# Reshaping a minibinder against a bacterial DUF6165 family protein

The most distinctive residue of this site is a helical glutamate on the target, cradled by hydroxyl and backbone groups of the starting binder. The target is a bacterial DUF6165 family protein, possibly just one domain of it, and the binder has 93 residues. Every structure and every effect on binding here is predicted by computer, not measured.

Target sequence: MTDTILVPVSAGELIDKITILNIKQAQIADDAKLANIRYELAELEKVRARLIDSVGDAYAQIPALEQELTDVNLKLWNAEDAIRDLERDGNFGSAFVDVARSIYRLNDGRASAKRKINLALGSSIVEEKGYAQY

Starting binder, the first lead: GGLSEEEAKAELREILRALRDEFAEQGKDLTEEEAEERVKEFLREHGVPEEVVELIAEEFLKFVSGLAYWLGELIPTSYISAAIMLVIEELLN

That glutamate is target Glu87. Binder helix 4 runs past it and on over target Phe96, Val97 and Ala100, while helix 3 meets Tyr104 and Asn107, and helix 1 reaches Phe92. All replacements are in the binder.

## Trial 1: arginine 20 to serine, serine 81 to methionine

These replacements give a large predicted loss. Arg20 in helix 1 lies against target Phe92, and Ser81 in helix 4 hydrogen-bonds to target Glu87. The new side chains probably cannot fill those roles, but the variant has no reliable placement to inspect.

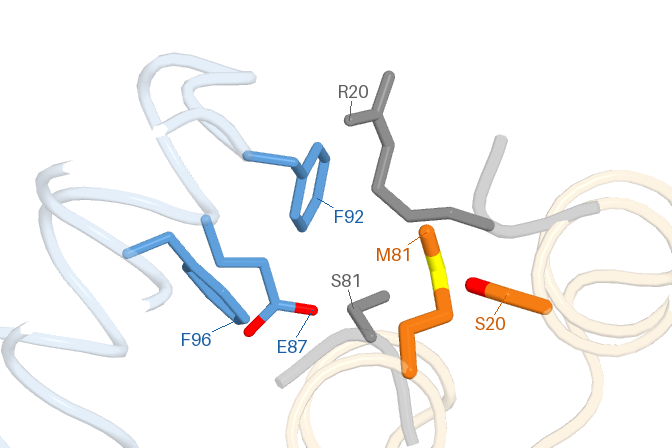
Serine 81 to methionine and arginine 20 to serine near Glu87, Phe92 and Phe96, with old side chains gray, new ones orange and target residues blue. In every panel, a dashed line is a polar contact in that particular model; the text counts only contacts that most of the models share.

## Trial 2: phenylalanine 63 to leucine, serine 78 to phenylalanine

The pair yields a predicted gain and becomes the current lead. In helix 3, Leu63 still meets target Tyr104. In helix 4, Phe78 keeps the serine's contacts with target Ile83 and Glu87 and adds Arg84. The ring plausibly covers more surface, though neither replacement is tested alone.

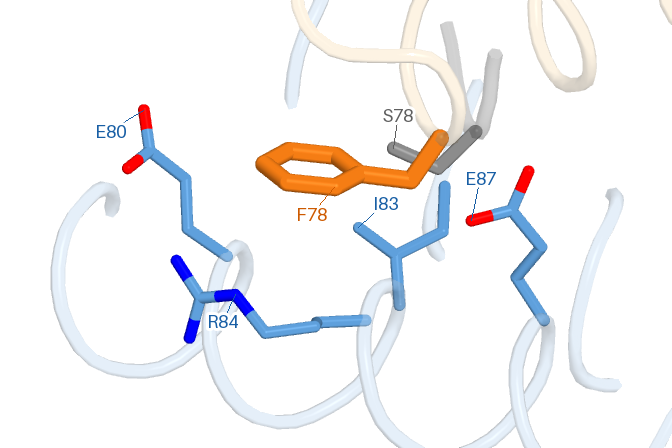
Serine 78 to phenylalanine beside target Ile83, Arg84 and Glu87.

## Trial 3: leucine 63 to tryptophan, leucine 86 to tyrosine

A large predicted loss follows. Trp63 spreads across target Ala100, Ile103 and Tyr104, while Tyr86 in helix 4 leaves Ala100 for Tyr104. The binder shifts, and its Gly66 loses a backbone hydrogen bond to target Asn107, suggesting that the rings crowd this patch.

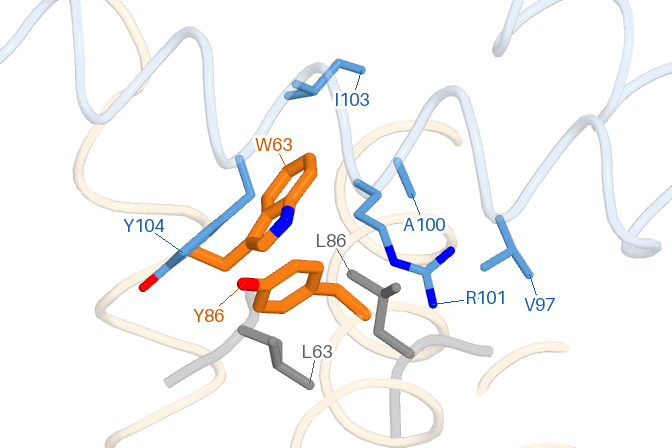
Leucine 63 to tryptophan and leucine 86 to tyrosine around target Ala100, Ile103 and Tyr104.

## Trial 4: alanine 24 to glycine, leucine 67 to isoleucine, glutamate 89 to tyrosine

The predicted loss is large, and the binding position becomes uncertain. In the current lead, Ala24 (helix 1) touches target Glu87, Leu67 (helix 3) nestles among target Ala100, Ile103 and Tyr104, and Glu89 (helix 4) forms a salt bridge with target Arg101. Altered packing or the missing charge could be responsible.

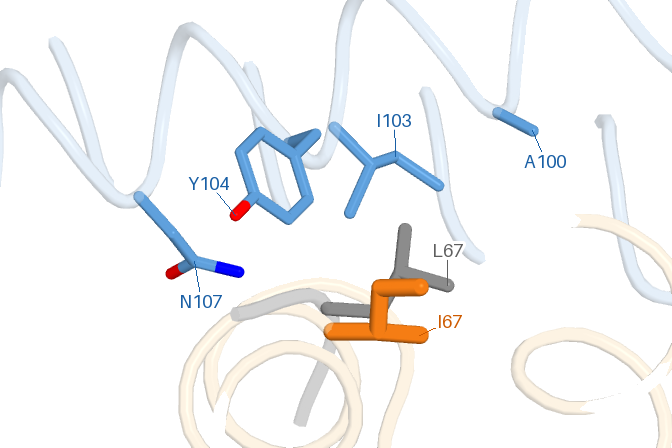
Leucine 67 to isoleucine, laid onto the earlier pose, by target Ala100, Ile103 and Tyr104.

## Trial 5: arginine 20 to glutamine, serine 81 to isoleucine

This combination brings a large predicted loss and no dependable complex. Glutamine removes the charge beside target Phe92, and isoleucine removes a hydroxyl that bonds to target Glu87. Their effects cannot be separated here.

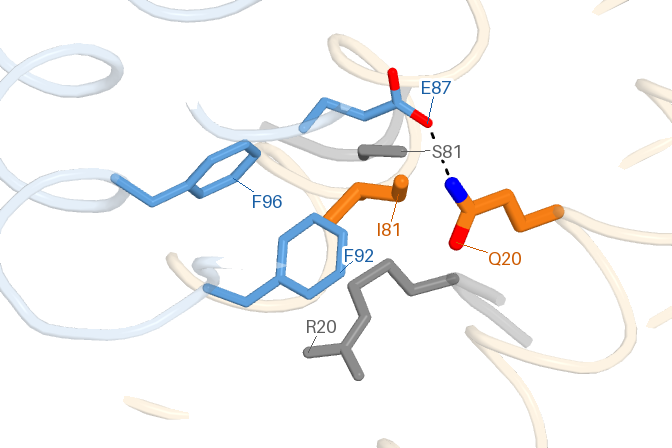
Serine 81 to isoleucine and arginine 20 to glutamine near target Glu87, Phe92 and Phe96.

## Trial 6: aspartate 21 to glutamate, alanine 82 to threonine, glutamate 89 to asparagine

The result is a large predicted loss, with the binder's placement unresolved. Asp21 in helix 1 only grazes target Phe92, but Ala82 in helix 4 sits against target Phe96, where branched threonine may not fit. Asn89 also lacks the charge to pair with target Arg101.

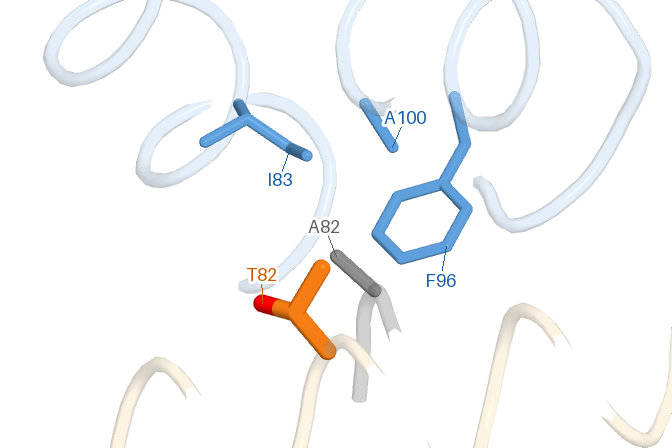
Alanine 82 to threonine among target Ile83, Phe96 and Ala100.

## Trial 7: alanine 24 to serine, leucine 67 to alanine

Together these give a predicted loss. Ser24 only brushes target Glu87, and Ala67 gives up the leucine's hold on target Ala100, Ile103, Tyr104 and Asn107. Leaving that largely hydrophobic patch uncovered is the likelier cause.

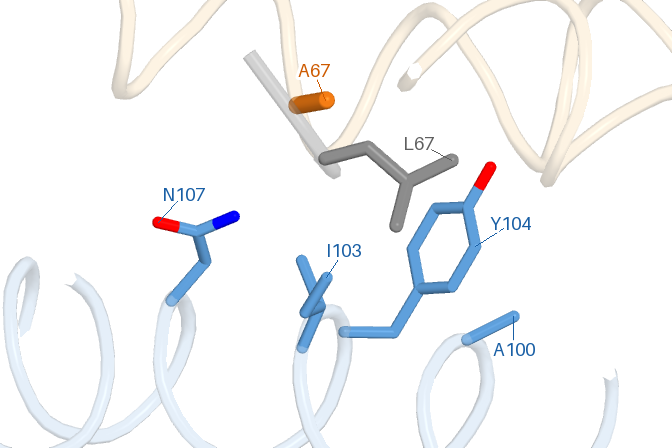
Leucine 67 to alanine facing target Ala100, Ile103, Tyr104 and Asn107.

## Trial 8: tyrosine 69 to phenylalanine, leucine 86 to tyrosine, glutamate 89 to aspartate

Here the predicted loss is large. The binder docks differently, with loop residue 69 leaving target Asn107, Arg110, Ala111 and Lys114 for Glu80. Tyr86 extends beyond target Ala100 to Arg101 and Tyr104, while Asp89 loses its salt bridge. The rearrangement obscures any single cause.

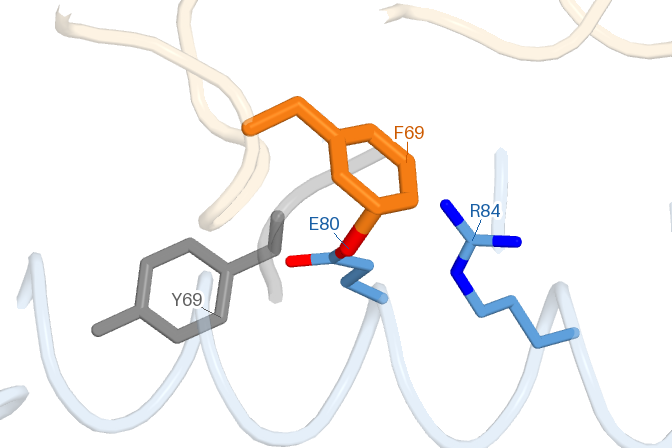
Tyrosine 69 to phenylalanine near target Glu80 and Arg84, with the old binder laid onto the new pose.

## Trial 9: tryptophan 70 to glycine, phenylalanine 78 to valine, isoleucine 88 to leucine

These replacements amount to a predicted loss. In the loop, Gly70 trades the tryptophan's packing against target Ile20 and Arg110 for a backbone hydrogen bond to Arg110. Residue 88 in helix 4 stays clear of the target. Val78 loses target Arg84 and the backbone bond to Glu87, consistent with the ring being useful.

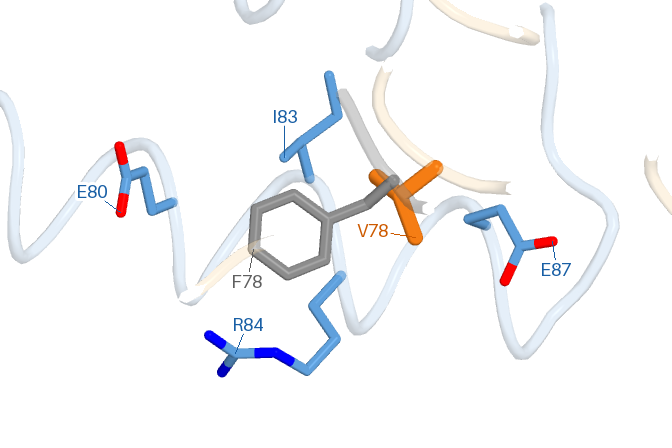
Phenylalanine 78 to valine beside target Ile83, Arg84 and Glu87.

## Trial 10: arginine 20 to glutamine, tyrosine 79 to lysine

The variant shows a large predicted loss. Gln20 still meets target Phe92. In helix 4, Lys79 makes a salt bridge with target Glu80, but the tyrosine's packing against Glu80 and Ile103 disappears, as do the hydrogen bonds from binder Thr77 and Ser81 to Glu87. The new charge pair apparently cannot compensate.

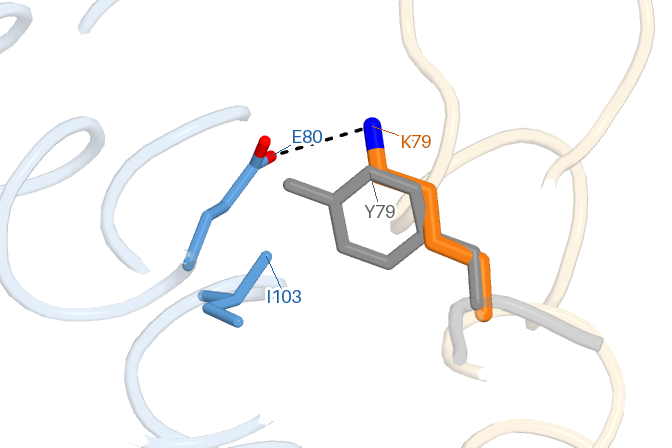
Tyrosine 79 to lysine near target Glu80 and Ile103.

## Trial 11: leucine 63 to alanine, glutamate 89 to isoleucine

A large predicted loss leaves no trustworthy binding position. Alanine may be too short to reach target Tyr104, and isoleucine cannot pair with target Arg101.

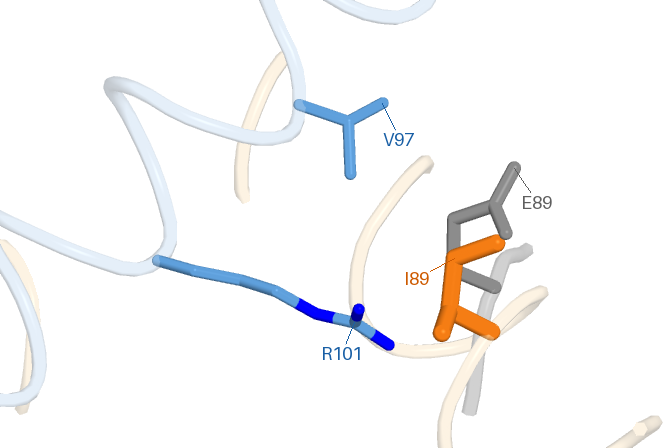
Glutamate 89 to isoleucine by target Val97 and Arg101.

## Trial 12: alanine 24 to glutamine, glycine 66 to arginine

This pair produces a large predicted loss and ambiguous docking. Ala24 sits against target Glu87, and the backbone of Gly66 in helix 3 bonds to target Asn107. Added bulk at either spot might interfere, but no contacts confirm that.

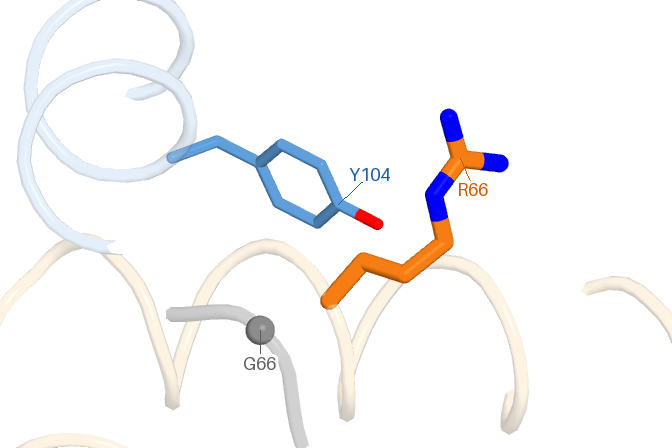
Glycine 66 to arginine, laid onto the earlier pose, near target Tyr104.

## Trial 13: glycine 66 to arginine, glutamate 89 to aspartate

The outcome is a large predicted loss, without a settled complex. Arginine adds bulk near target Asn107, while aspartate keeps its charge but has less reach toward target Arg101. Which matters is unclear.

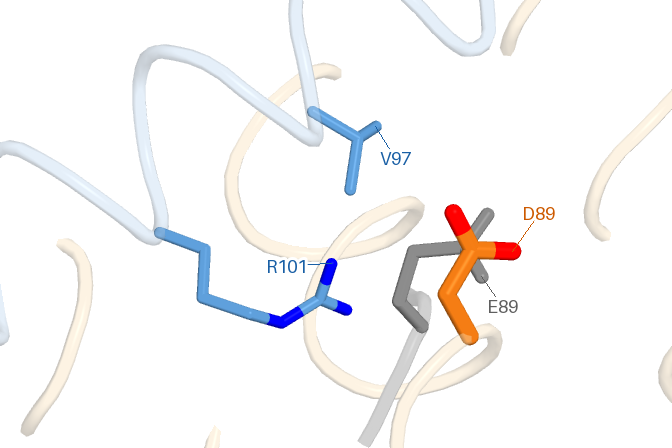
Glutamate 89 to aspartate by target Val97 and Arg101.

## Trial 14: tryptophan 70 to phenylalanine, glutamate 89 to aspartate

These conservative replacements cause a large predicted loss. Phe70 lets go of target Ile20 and Arg110, yet Asp89 keeps both target Val97 and the Arg101 salt bridge. The contacts do not explain so large a drop.

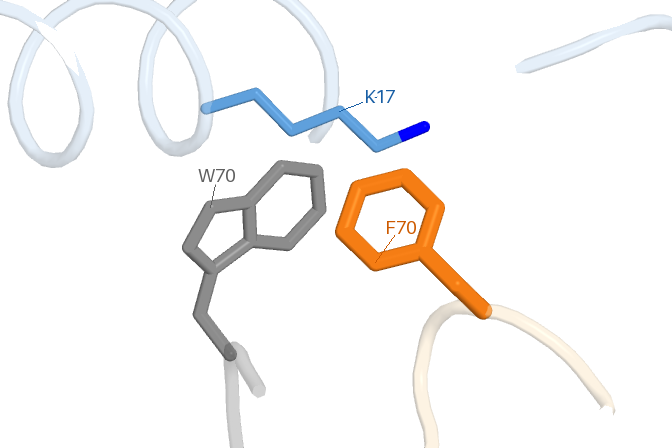
Tryptophan 70 to phenylalanine near target Lys17, with the old binder laid onto the new pose.

## Trial 15: arginine 20 to glutamate, serine 81 to alanine, leucine 86 to methionine

The set gives a large predicted loss and cannot be placed reliably. It reverses the charge beside target Phe92, deletes a hydroxyl serving target Glu87 and changes the shape over target Ala100. Any of these could contribute.

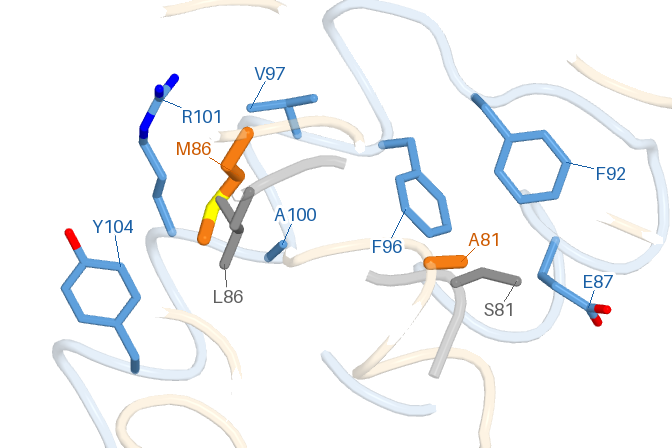
Leucine 86 to methionine and serine 81 to alanine near target Glu87, Phe96 and Ala100.

## Trial 16: tyrosine 69 to glycine, serine 81 to isoleucine

Predicted binding is essentially unchanged, and the current lead stays. Gly69 swaps the ring's packing for a backbone bond to target Arg110. Ile81 meets target Phe92 and Phe96, perhaps offsetting the hydrogen bonds that binder residues 77, 78 and 81 no longer make to Glu87. So isoleucine can be accommodated here, which casts suspicion on Gln20 in trial 5.

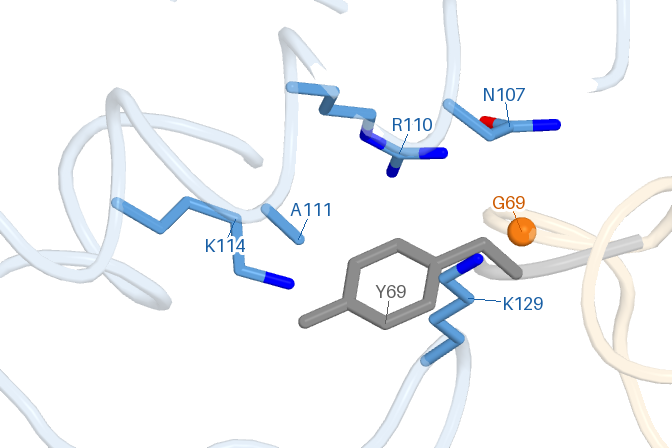
Tyrosine 69 to glycine near target Asn107, Arg110, Ala111 and Lys114.

## Trial 17: alanine 82 to glutamate, leucine 86 to tyrosine

A large predicted loss results, with no credible docking. Glutamate would put a charge against target Phe96, and tyrosine a bulky ring over target Ala100. Both seem poor matches for this close, nonpolar surface.

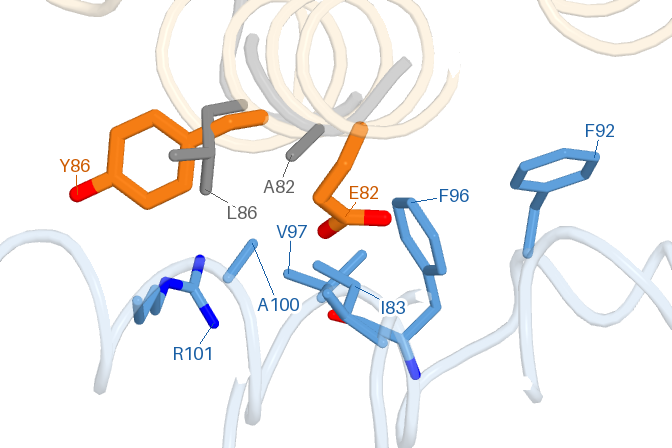
Alanine 82 to glutamate and leucine 86 to tyrosine, laid onto the earlier pose, near target Phe96 and Ala100.

## Trial 18: valine 64 to leucine, tyrosine 69 to glycine, tryptophan 70 to glycine

The trio delivers a predicted gain and becomes the current lead. Residue 64 in helix 3 has no lasting target contact before or after. Gly69 only skims target Asn107 and Arg110, and Gly70 loses the tryptophan's contacts. No new contact explains the gain; a more flexible loop or better internal packing might.

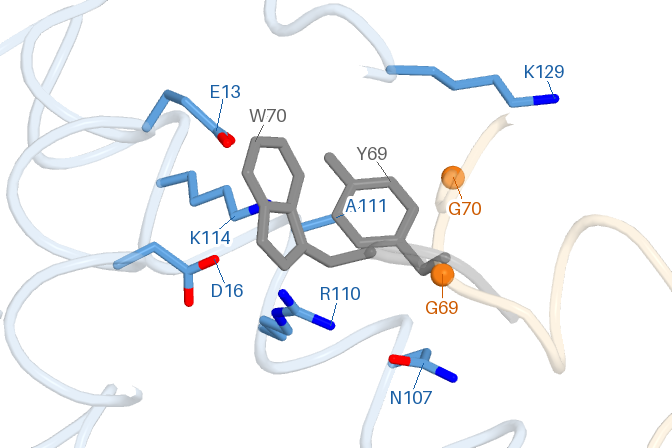
Tyrosine 69 to glycine and tryptophan 70 to glycine near target Asn107, Arg110 and Lys114.

## Trial 19: serine 65 to asparagine, glycine 66 to arginine

There is no clear predicted gain or loss, so neither replacement is kept. Residue 65 in helix 3 remains off the interface. Arg66 retains the backbone bond to target Asn107, forms a salt bridge with Asp108 and meets Tyr104, which binder Leu63 releases. Arginine can evidently fit in this setting, so its earlier losses may reflect its partners or the earlier loop.

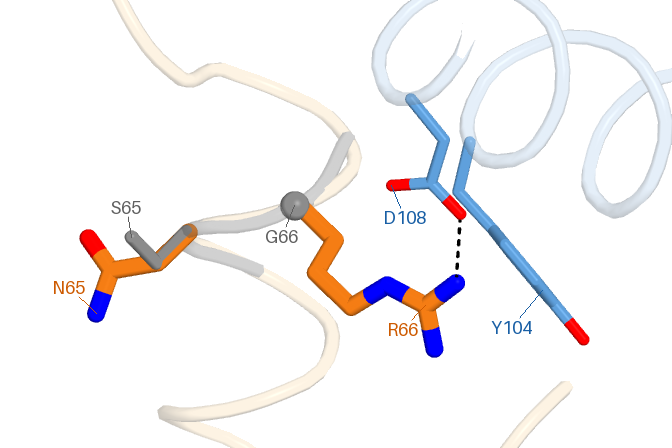
Glycine 66 to arginine and serine 65 to asparagine near target Tyr104 and Asp108.

## What this target wants from a binder

The best design comes from trial 18, carrying Leu63, Leu64, Gly69, Gly70 and Phe78. It shows a predicted gain over the start and a confidently modelled interface.

Final binder: GGLSEEEAKAELREILRALRDEFAEQGKDLTEEEAEERVKEFLREHGVPEEVVELIAEEFLKLLSGLAGGLGELIPTFYISAAIMLVIEELLN

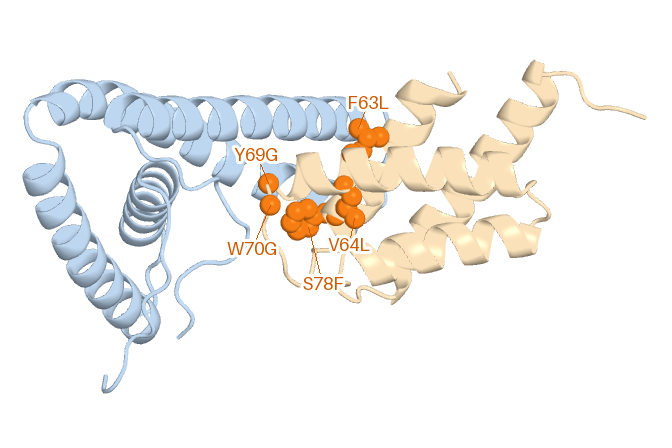
The final complex, with the target pale blue, the binder pale orange and side chains that differ from the start as orange spheres.

Every trial combines replacements, so preferences at single positions are inferences. The predictions favor an interface carried by binder helix 4: aromatic Phe78 over target Ile83, Arg84 and Glu87, and Tyr79 against target Glu80 and Ile103. Binder Thr77 and Ser81 supply hydroxyls for Glu87, although isoleucine at 81 can be tolerated. Small Ala82 and nonpolar Met85 and Leu86 cover target Phe96, Val97 and Ala100, and Glu89 pairs with target Arg101.

In helix 3, the predictions favor leucines at 63 and 67 against target Tyr104, with backbone bonds from 66 and 67 to Asn107. In helix 1, they favor Arg20 by target Phe92 and Ala24 by Glu87. The loop needs no rings at 69 and 70, at least alongside Leu64.

The changes to avoid are those seen only in predicted losses: enlarging Ala82, putting tyrosine at 86, shrinking Leu67 or Phe78, putting tryptophan or alanine at 63, and replacing Arg20, Ala24, Tyr79 or Glu89.